Target, phosphoribosylglycinamide formyltransferase from Actinomycetota: MPHPIMFDDDDPYLIRVREIALALPEATEVVAHGRPTFRCGKMFANYGGGEKGTKVRHDQSILFIPDDSERQALEEDSRFFVPAYLGAYGWLGLLLDDATDWTEVAELLDASYRQIAPKRAIAELDTR

Starting minibinder: MEKLMAEFSEDEQDLEFLISQVMLQLDEIEILIEENKPENEKKILEKIEFIKSMIEEYMEEMAQ

Folding the sequences together gives this model.
Amino acid sequence: MPHPIMFDDDDPYLIRVREIALALPEATEVVAHGRPTFRCGKMFANYGGGEKGTKVRHDQSILFIPDDSERQALEEDSRFFVPAYLGAYGWLGLLLDDATDWTEVAELLDASYRQIAPKRAIAELDTR
Amino acid sequence: MEKLMAEFSEDEQDLEFLISQVMLQLDEIEILIEENKPENEKKILEKIEFIKSMIEEYMEEMAQ
């Protein structure tokens, strides 16, 4: 029986996220619990999440694992939010809209991927 | 004290992601109950069924 889904395949932001995430070596998409998740074995990104505290649902957002050196600066930027529950494990969310800088998204997903991907996949990425 | 997600195994990530999604549905159920509107009963039941479905799939995966 199909799970309820919380995304549209025609969402232009999801299309762009898929292009960026799936270009990374060995990256796959698994729709889990009604949300797209992007993995290289382990997860490095999820499309859509809920905001901590307010519990506002942000279906057009990208959750990722920020580099530790950038975490504080990103948390101070209003475009980013701390996800409910997953925030406790180091995830941040970025709100997506028509002003989104897709080069920035690619950099954030690259950094998130590098935190979980095996060395061989990172080495392939480095040769590109 | 916090363990970062990058340190989790694949199985640990899957479990923690499941738990996070269940909790989000429960939060939305609480909001619907507090609104106390007649049309919310159906929405609440649908979310309960979604939660059950997510957990059942996880249990089936663990059972092989």
């Amino acid at each position: 029986m199909p799970h309820p889904i919380m995304f549209d395949d025609d969402d232009p932001y999801l299309i762009r996220v898929r292009e960026i995430a799936l270009a990374l070596p060995e990256a796959t998409e698994v729709v889990a619990h009604g949300r797209p998740t992007f993995r290289c074995g382990k997860m490095f990104a999820n499309y859509g999440g809920g905001e901590k505290g307010t519990k506002v649902r942000h279906d057009q957002s990208i959750l990722f694992i920020p580099d530790d050196s950038e975490r504080q600066a990103l948390e101070e930027d209003s475009r980013f939010f701390v996800p409910a529950y997953l925030g406790a494990y180091g995830w941040l969310g970025l709100l997506l809209d028509d002003a989104t800088d897709w080069t920035e998204v690619a950099e954030l997903l690259d950094a998130s991927y590098r935190q979980i991907a095996p060395k061989r996949a990172i080495a392939e990425l480095d040769t590109r | 004290m916090e363990k970062l997600m990058a340190e989790f195994s694949e199985d640990e990530q899957d479990l923690e992601f499941l738990i996070s999604q269940v909790m989000l549905q429960l939060d939305e159920i609480e909001i619907l109950i507090e609104e106390n509107k007649p049309e919310n009963e159906k929405k609440i039941l649908e979310k309960i069924e979604f939660i059950k479905s997510m957990i059942e799939e996880y249990m089936e995966e663990m059972a092989q």

All structures and outcomes here are computed predictions, not laboratory measurements.

## Round 1: E2L/M5F

In the binder's N-terminal loop, E2 grazes target A88, while M5 lies against target Y89 and W91, pairing its backbone with that of Y89. The verdict on E2L/M5F is improved predicted binding, and this becomes the running best. L2 remains peripheral, but F5 keeps methionine's contacts and adds target M43 and L86. The ring probably fills this hydrophobic patch better, though neither mutation is tested alone.

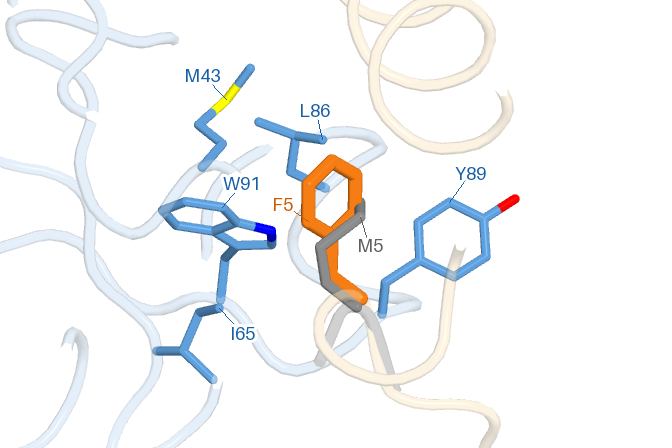
M5F, with the old side chain gray, the new one orange, and target M43, I65, L86, Y89 and W91 blue. Each close-up shows one of several predicted models, with close polar atoms joined by dashes; the text goes by what most predictions agree on, which may be fewer bonds.

## Round 2: L2I/E28R

Binder L2 brushes target A88, and E28, on the binder's first helix, forms a salt bridge with target R57. The pair is predicted to be strongly affinity-reducing and is dropped. The binder docks differently, with I2 making no lasting contact and R28 hydrogen-bonding to target Q115. A positive charge facing target R57 may disfavor the original pose.

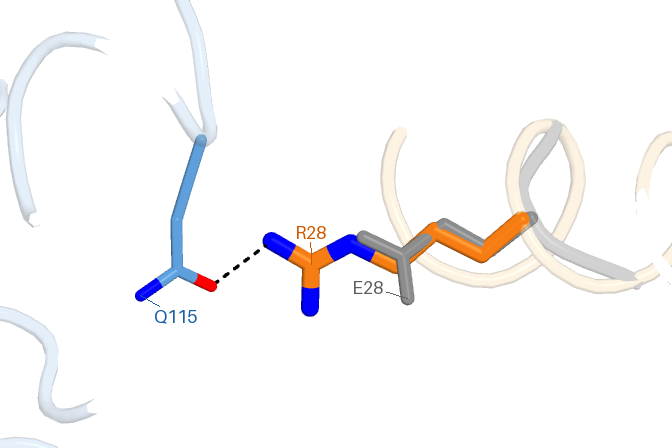
E28R near target Q115, with the old binder laid onto the new pose.

## Round 3: D14Q/S20F

On the same helix, D14 forms a salt bridge with target R39, and S20 sits against target L86. With D14Q/S20F, the binder is expected to bind far worse, so neither is kept. The pose changes: Q14 leaves R39, and F20 takes much of the target surface that held binder F17. The lost charge, the added bulk or both could be responsible.

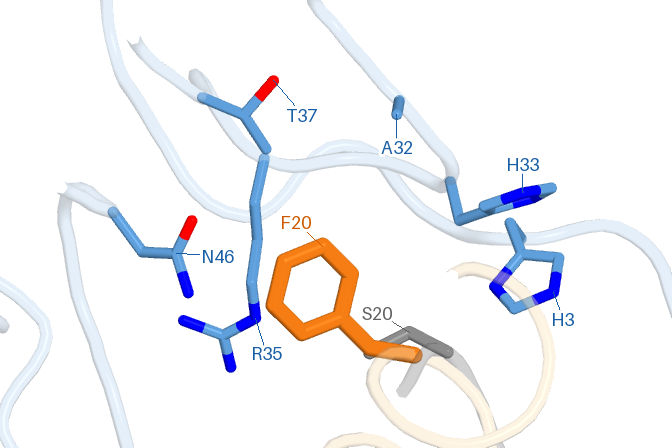
S20F among target H3, A32, H33, R35, T37 and N46, with the old binder laid onto the new pose.

## Round 4: F5L/E30G

Binder F5 contacts target M43, L86, Y89 and W91, while E30, on the first helix, pairs with target K55. Predicted binding deteriorates, and the running best stands. L5 no longer reaches M43 or L86, and G30 loses the salt bridge, although binder Q13 gains contact with M43. Leucine probably fills the patch less well, and glycine may also loosen the helix.

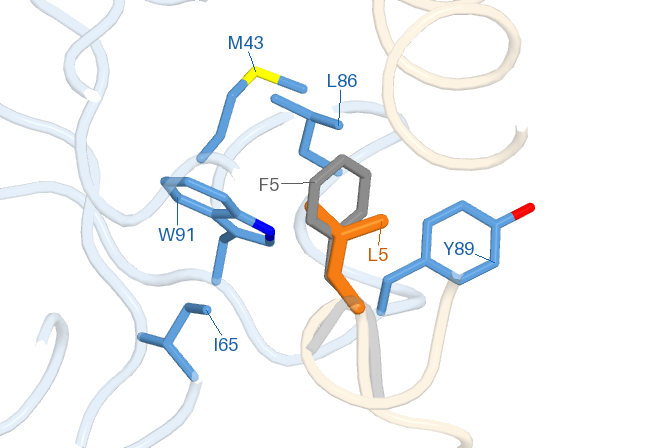
F5L beside target M43, I65, L86, Y89 and W91.

## Round 5: E16I/M54I

Binder E16 rests on target Y89 and hydrogen-bonds to it; M54, on the second helix, touches target H33. Relative to the running best, E16I/M54I strengthens the modelled interaction, and both are carried forward. Each isoleucine keeps its partner, without the hydrogen bond. Binder F5 trades target L86 for I65, and binder E30 loses its salt bridge. Branched hydrocarbon may suit these ring faces better, but the contributions cannot be separated.

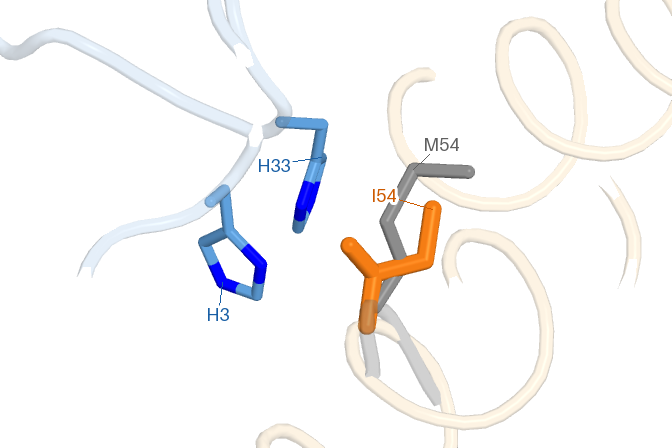
M54I beside target H3 and H33.

## Round 6: F17L/L18Y

F17, on the binder's first helix, nestles among target A32, H33, T37, M43, N46 and L86; its neighbor L18 touches H33. The new sequence is predicted to bind much more loosely and is discarded. Y18 still meets H33, but L17 retains only H33 and M43, and binder F5 loses its backbone bond to target Y89. An underfilled pocket seems likely, though Y18 may contribute.

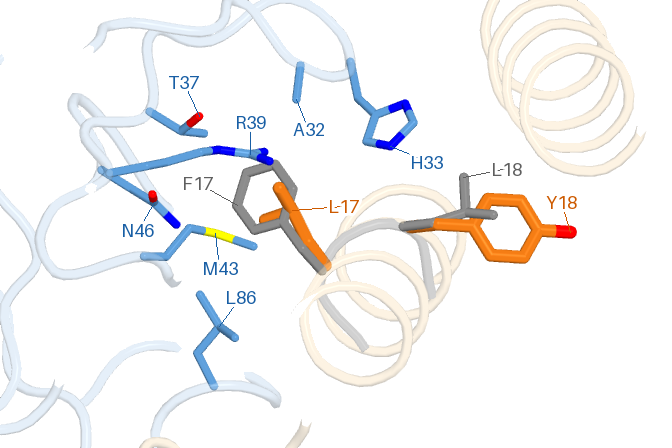
F17L/L18Y among target A32, H33, T37, R39, M43, N46 and L86.

## Round 7: E7M/F17E

Binder E7, in the loop, skims target K42, while F17 fills the pocket between target H33 and L86. The computed verdict is reduced binding, so neither mutation stays. M7 remains marginal. E17 hydrogen-bonds to target H33 and touches M43 but abandons the rest of the pocket, which probably prefers a broad ring to a carboxylate that is costly to bury.

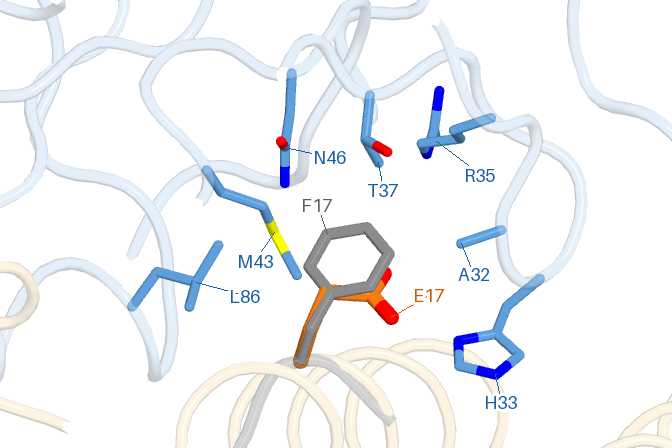
F17E among target A32, H33, R35, T37, M43, N46 and L86.

## Round 8: E10F/F50Q

Binder E10, early in the first helix, meets target G41 and K42; F50, on the second, covers target H3, P4, M6 and H33. The prediction marks E10F/F50Q as sharply affinity-reducing, and it is set aside. F10 keeps only G41 and Q50 only P4, while binder S53 loses its hydrogen bond to H3. Lost aromatic packing near the target's N-terminus plausibly contributes.

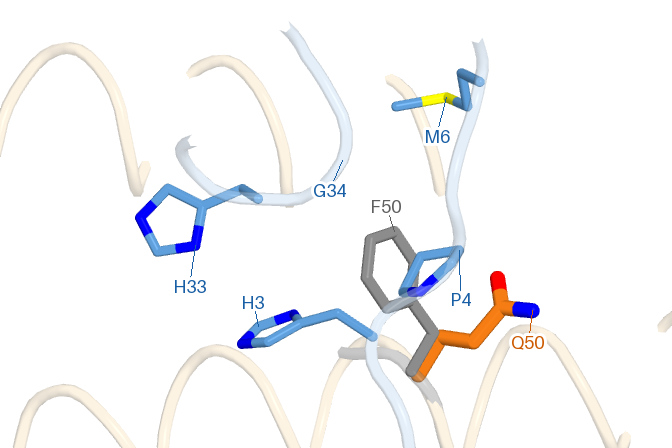
F50Q beside target H3, P4, M6, H33 and G34.

## Round 9: Q13N/F50A

Binder Q13 lies along target K42 and hydrogen-bonds to the backbone of target M43; F50 spans the target's N-terminal segment and H33. With Q13N/F50A, the binder is expected to bind far worse, and the running best holds. The shorter N13 loses the hydrogen bond, and A50 reaches only target P4. This again suggests that position 50 needs its ring, although neither replacement comes alone.

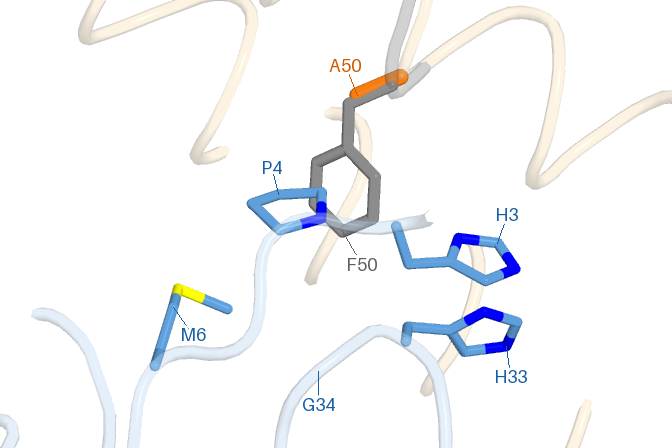
F50A beside target H3, P4, M6, H33 and G34.

## Round 10: F8Y/L24E

In the binder's loop, F8 leans on target Y89 and bonds through its backbone to target K42; L24, on the first helix, touches target Y85. Predicted binding remains comparable, and the pair is not adopted. Y8 preserves the loop contacts. E24 keeps Y85, adding a salt bridge to target R35 and a hydrogen bond to the target's G50 backbone, but binder E57 releases target H3. That loss, or the cost of desolvating glutamate, may offset the gains.

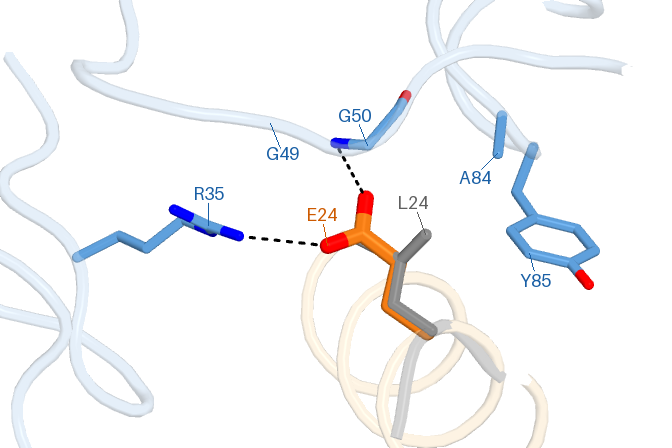
L24E among target R35, G49, G50, A84 and Y85.

## Round 11: F8S/L18I

Binder F8 lays its ring on target Y89, and L18 contacts target H33. Against the running best, F8S/L18I weakens the modelled interaction and is dropped. I18 still meets H33; S8 keeps the backbone bond to target K42 but loses Y89. Since tyrosine is tolerated at position 8, the missing ring is a reasonable suspect, though I18 is not cleared.

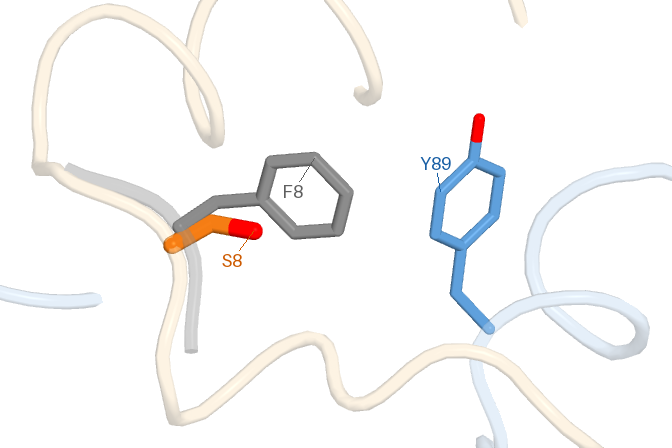
F8S beside target Y89.

## Round 12: F17Y/K47Y

Binder F17 occupies its pocket, while K47, on the second helix, sits near the similarly charged target R57. This sequence is predicted to bind about as tightly and is not retained. Y17 reproduces phenylalanine's contacts, and Y47 hardly reaches R57. Binder E28 loses its bridge to R57 as E30 regains one to target K55. The pocket appears to accept either ring.

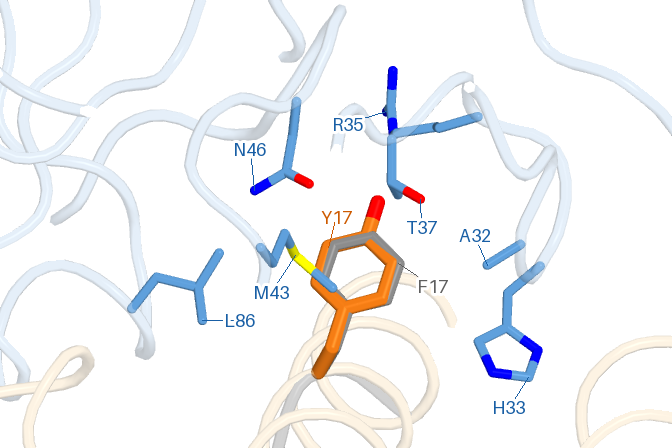
F17Y among target A32, H33, R35, T37, M43, N46 and L86.

## Round 13: E7R/L18F

Binder E7 grazes target K42, and L18 rests against target H33. The verdict is essentially unchanged predicted binding, leaving the running best in place. Both replacements keep those contacts, although binder F50 loses target H33 and S53 loses its bond to target H3. Tolerance of a charge reversal suggests that position 7 contributes little.

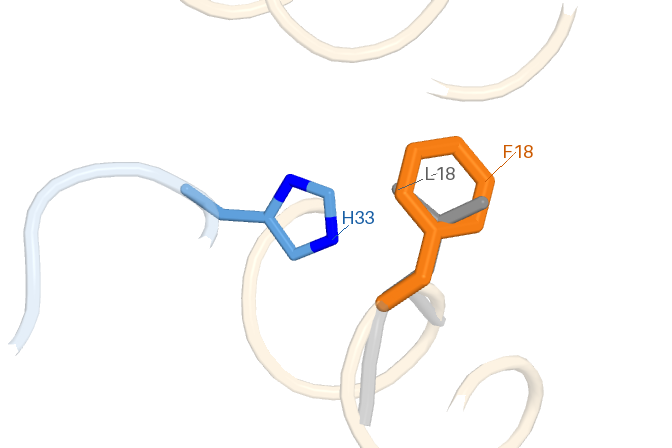
L18F beside target H33.

## Round 14: E7P/L18M

The same binder residues change, E7 at the edge of target K42 and L18 on target H33. E7P/L18M is computed to be roughly affinity-neutral and is left behind. Local contacts persist. Binder L2 gains target R71 and K3 gains target A88 and Y89, while F5 loses target M43 and E57 its bond to target H3. These shifts may cancel.

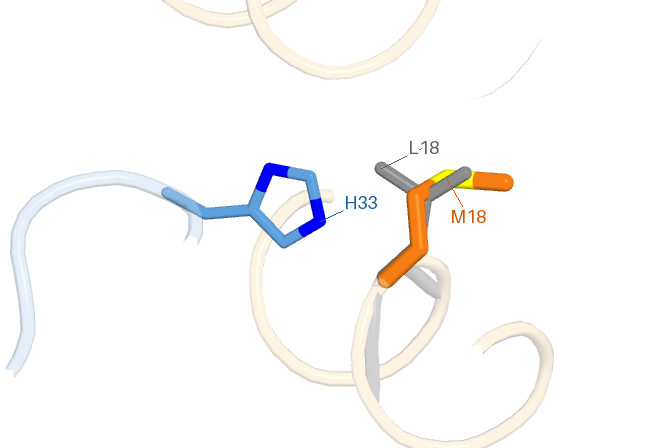
L18M beside target H33.

## Round 15: A6T/F17Y

In the binder's loop, A6 touches target Q115 and bonds through its backbone to target K42; F17 sits in its pocket. With A6T/F17Y, the binder is expected to bind better, and it becomes the running best. T6 keeps the bond and exchanges Q115 for target I65 and I116, while Y17 preserves the pocket contacts. Given the neutral round 12, threonine's packing against these isoleucines is a plausible explanation, but no variant isolates it.

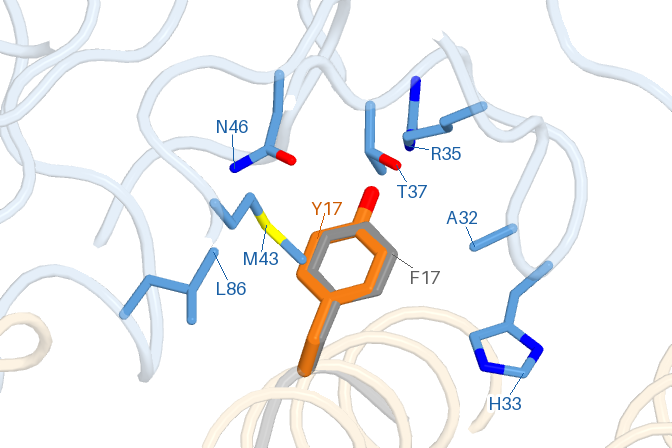
F17Y surrounded by target A32, H33, R35, T37, M43, N46 and L86.

## Round 16: F5T/D14G

Binder F5 sits among target M43, I65, Y89 and W91, and D14 pairs with target R39. The sequence with F5T/D14G is predicted to bind far more loosely and is discarded. T5 retains the backbone bond but loses packing with M43 and Y89, and G14 gives up the salt bridge. Both losses probably matter, and glycine may also destabilize the helix.

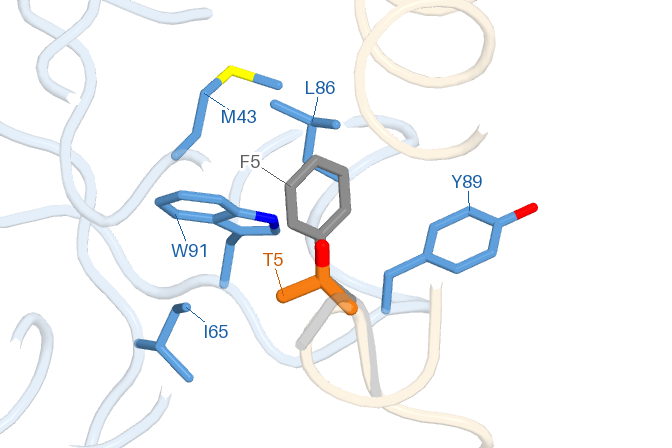
F5T beside target M43, I65, L86, Y89 and W91.

## What the predictions favor

The best design carries E2L/M5F/A6T/E16I/F17Y/M54I and is predicted to bind far better than the starting one, with a confidently modelled interface.

Final sequence: MLKLFTEFSEDEQDLIYLISQVMLQLDEIEILIEENKPENEKKILEKIEFIKSIIEEYMEEMAQ

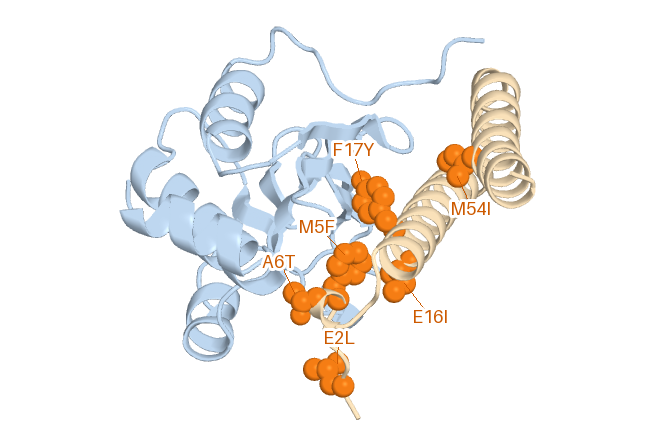
The final complex, with the target pale blue, the binder pale orange, and side chains that differ from the start as orange spheres.

The predictions favor aromatic anchors on the binder: phenylalanine at 5 in the patch around target Y89 and W91, phenylalanine or tyrosine at 8 against Y89, either ring at 17 between target H33, M43 and L86, and phenylalanine at 50 against target P4 and H33. Around these, they favor the branched binder residues T6, I16 and I54. Binder position 7 is permissive, and 18 accepts leucine, methionine or phenylalanine.

The favored designs also keep acids at binder positions 14 and 28, facing target R39 and R57, and a glutamine at 13 that reaches the target's M43 backbone. Because mutations come in pairs, each preference is an inference. On that footing, the predictions argue against shrinking the aromatic anchors or replacing them with polar, nonaromatic residues, and against bulk at 20, positive charge at 28 or glycine in the first helix.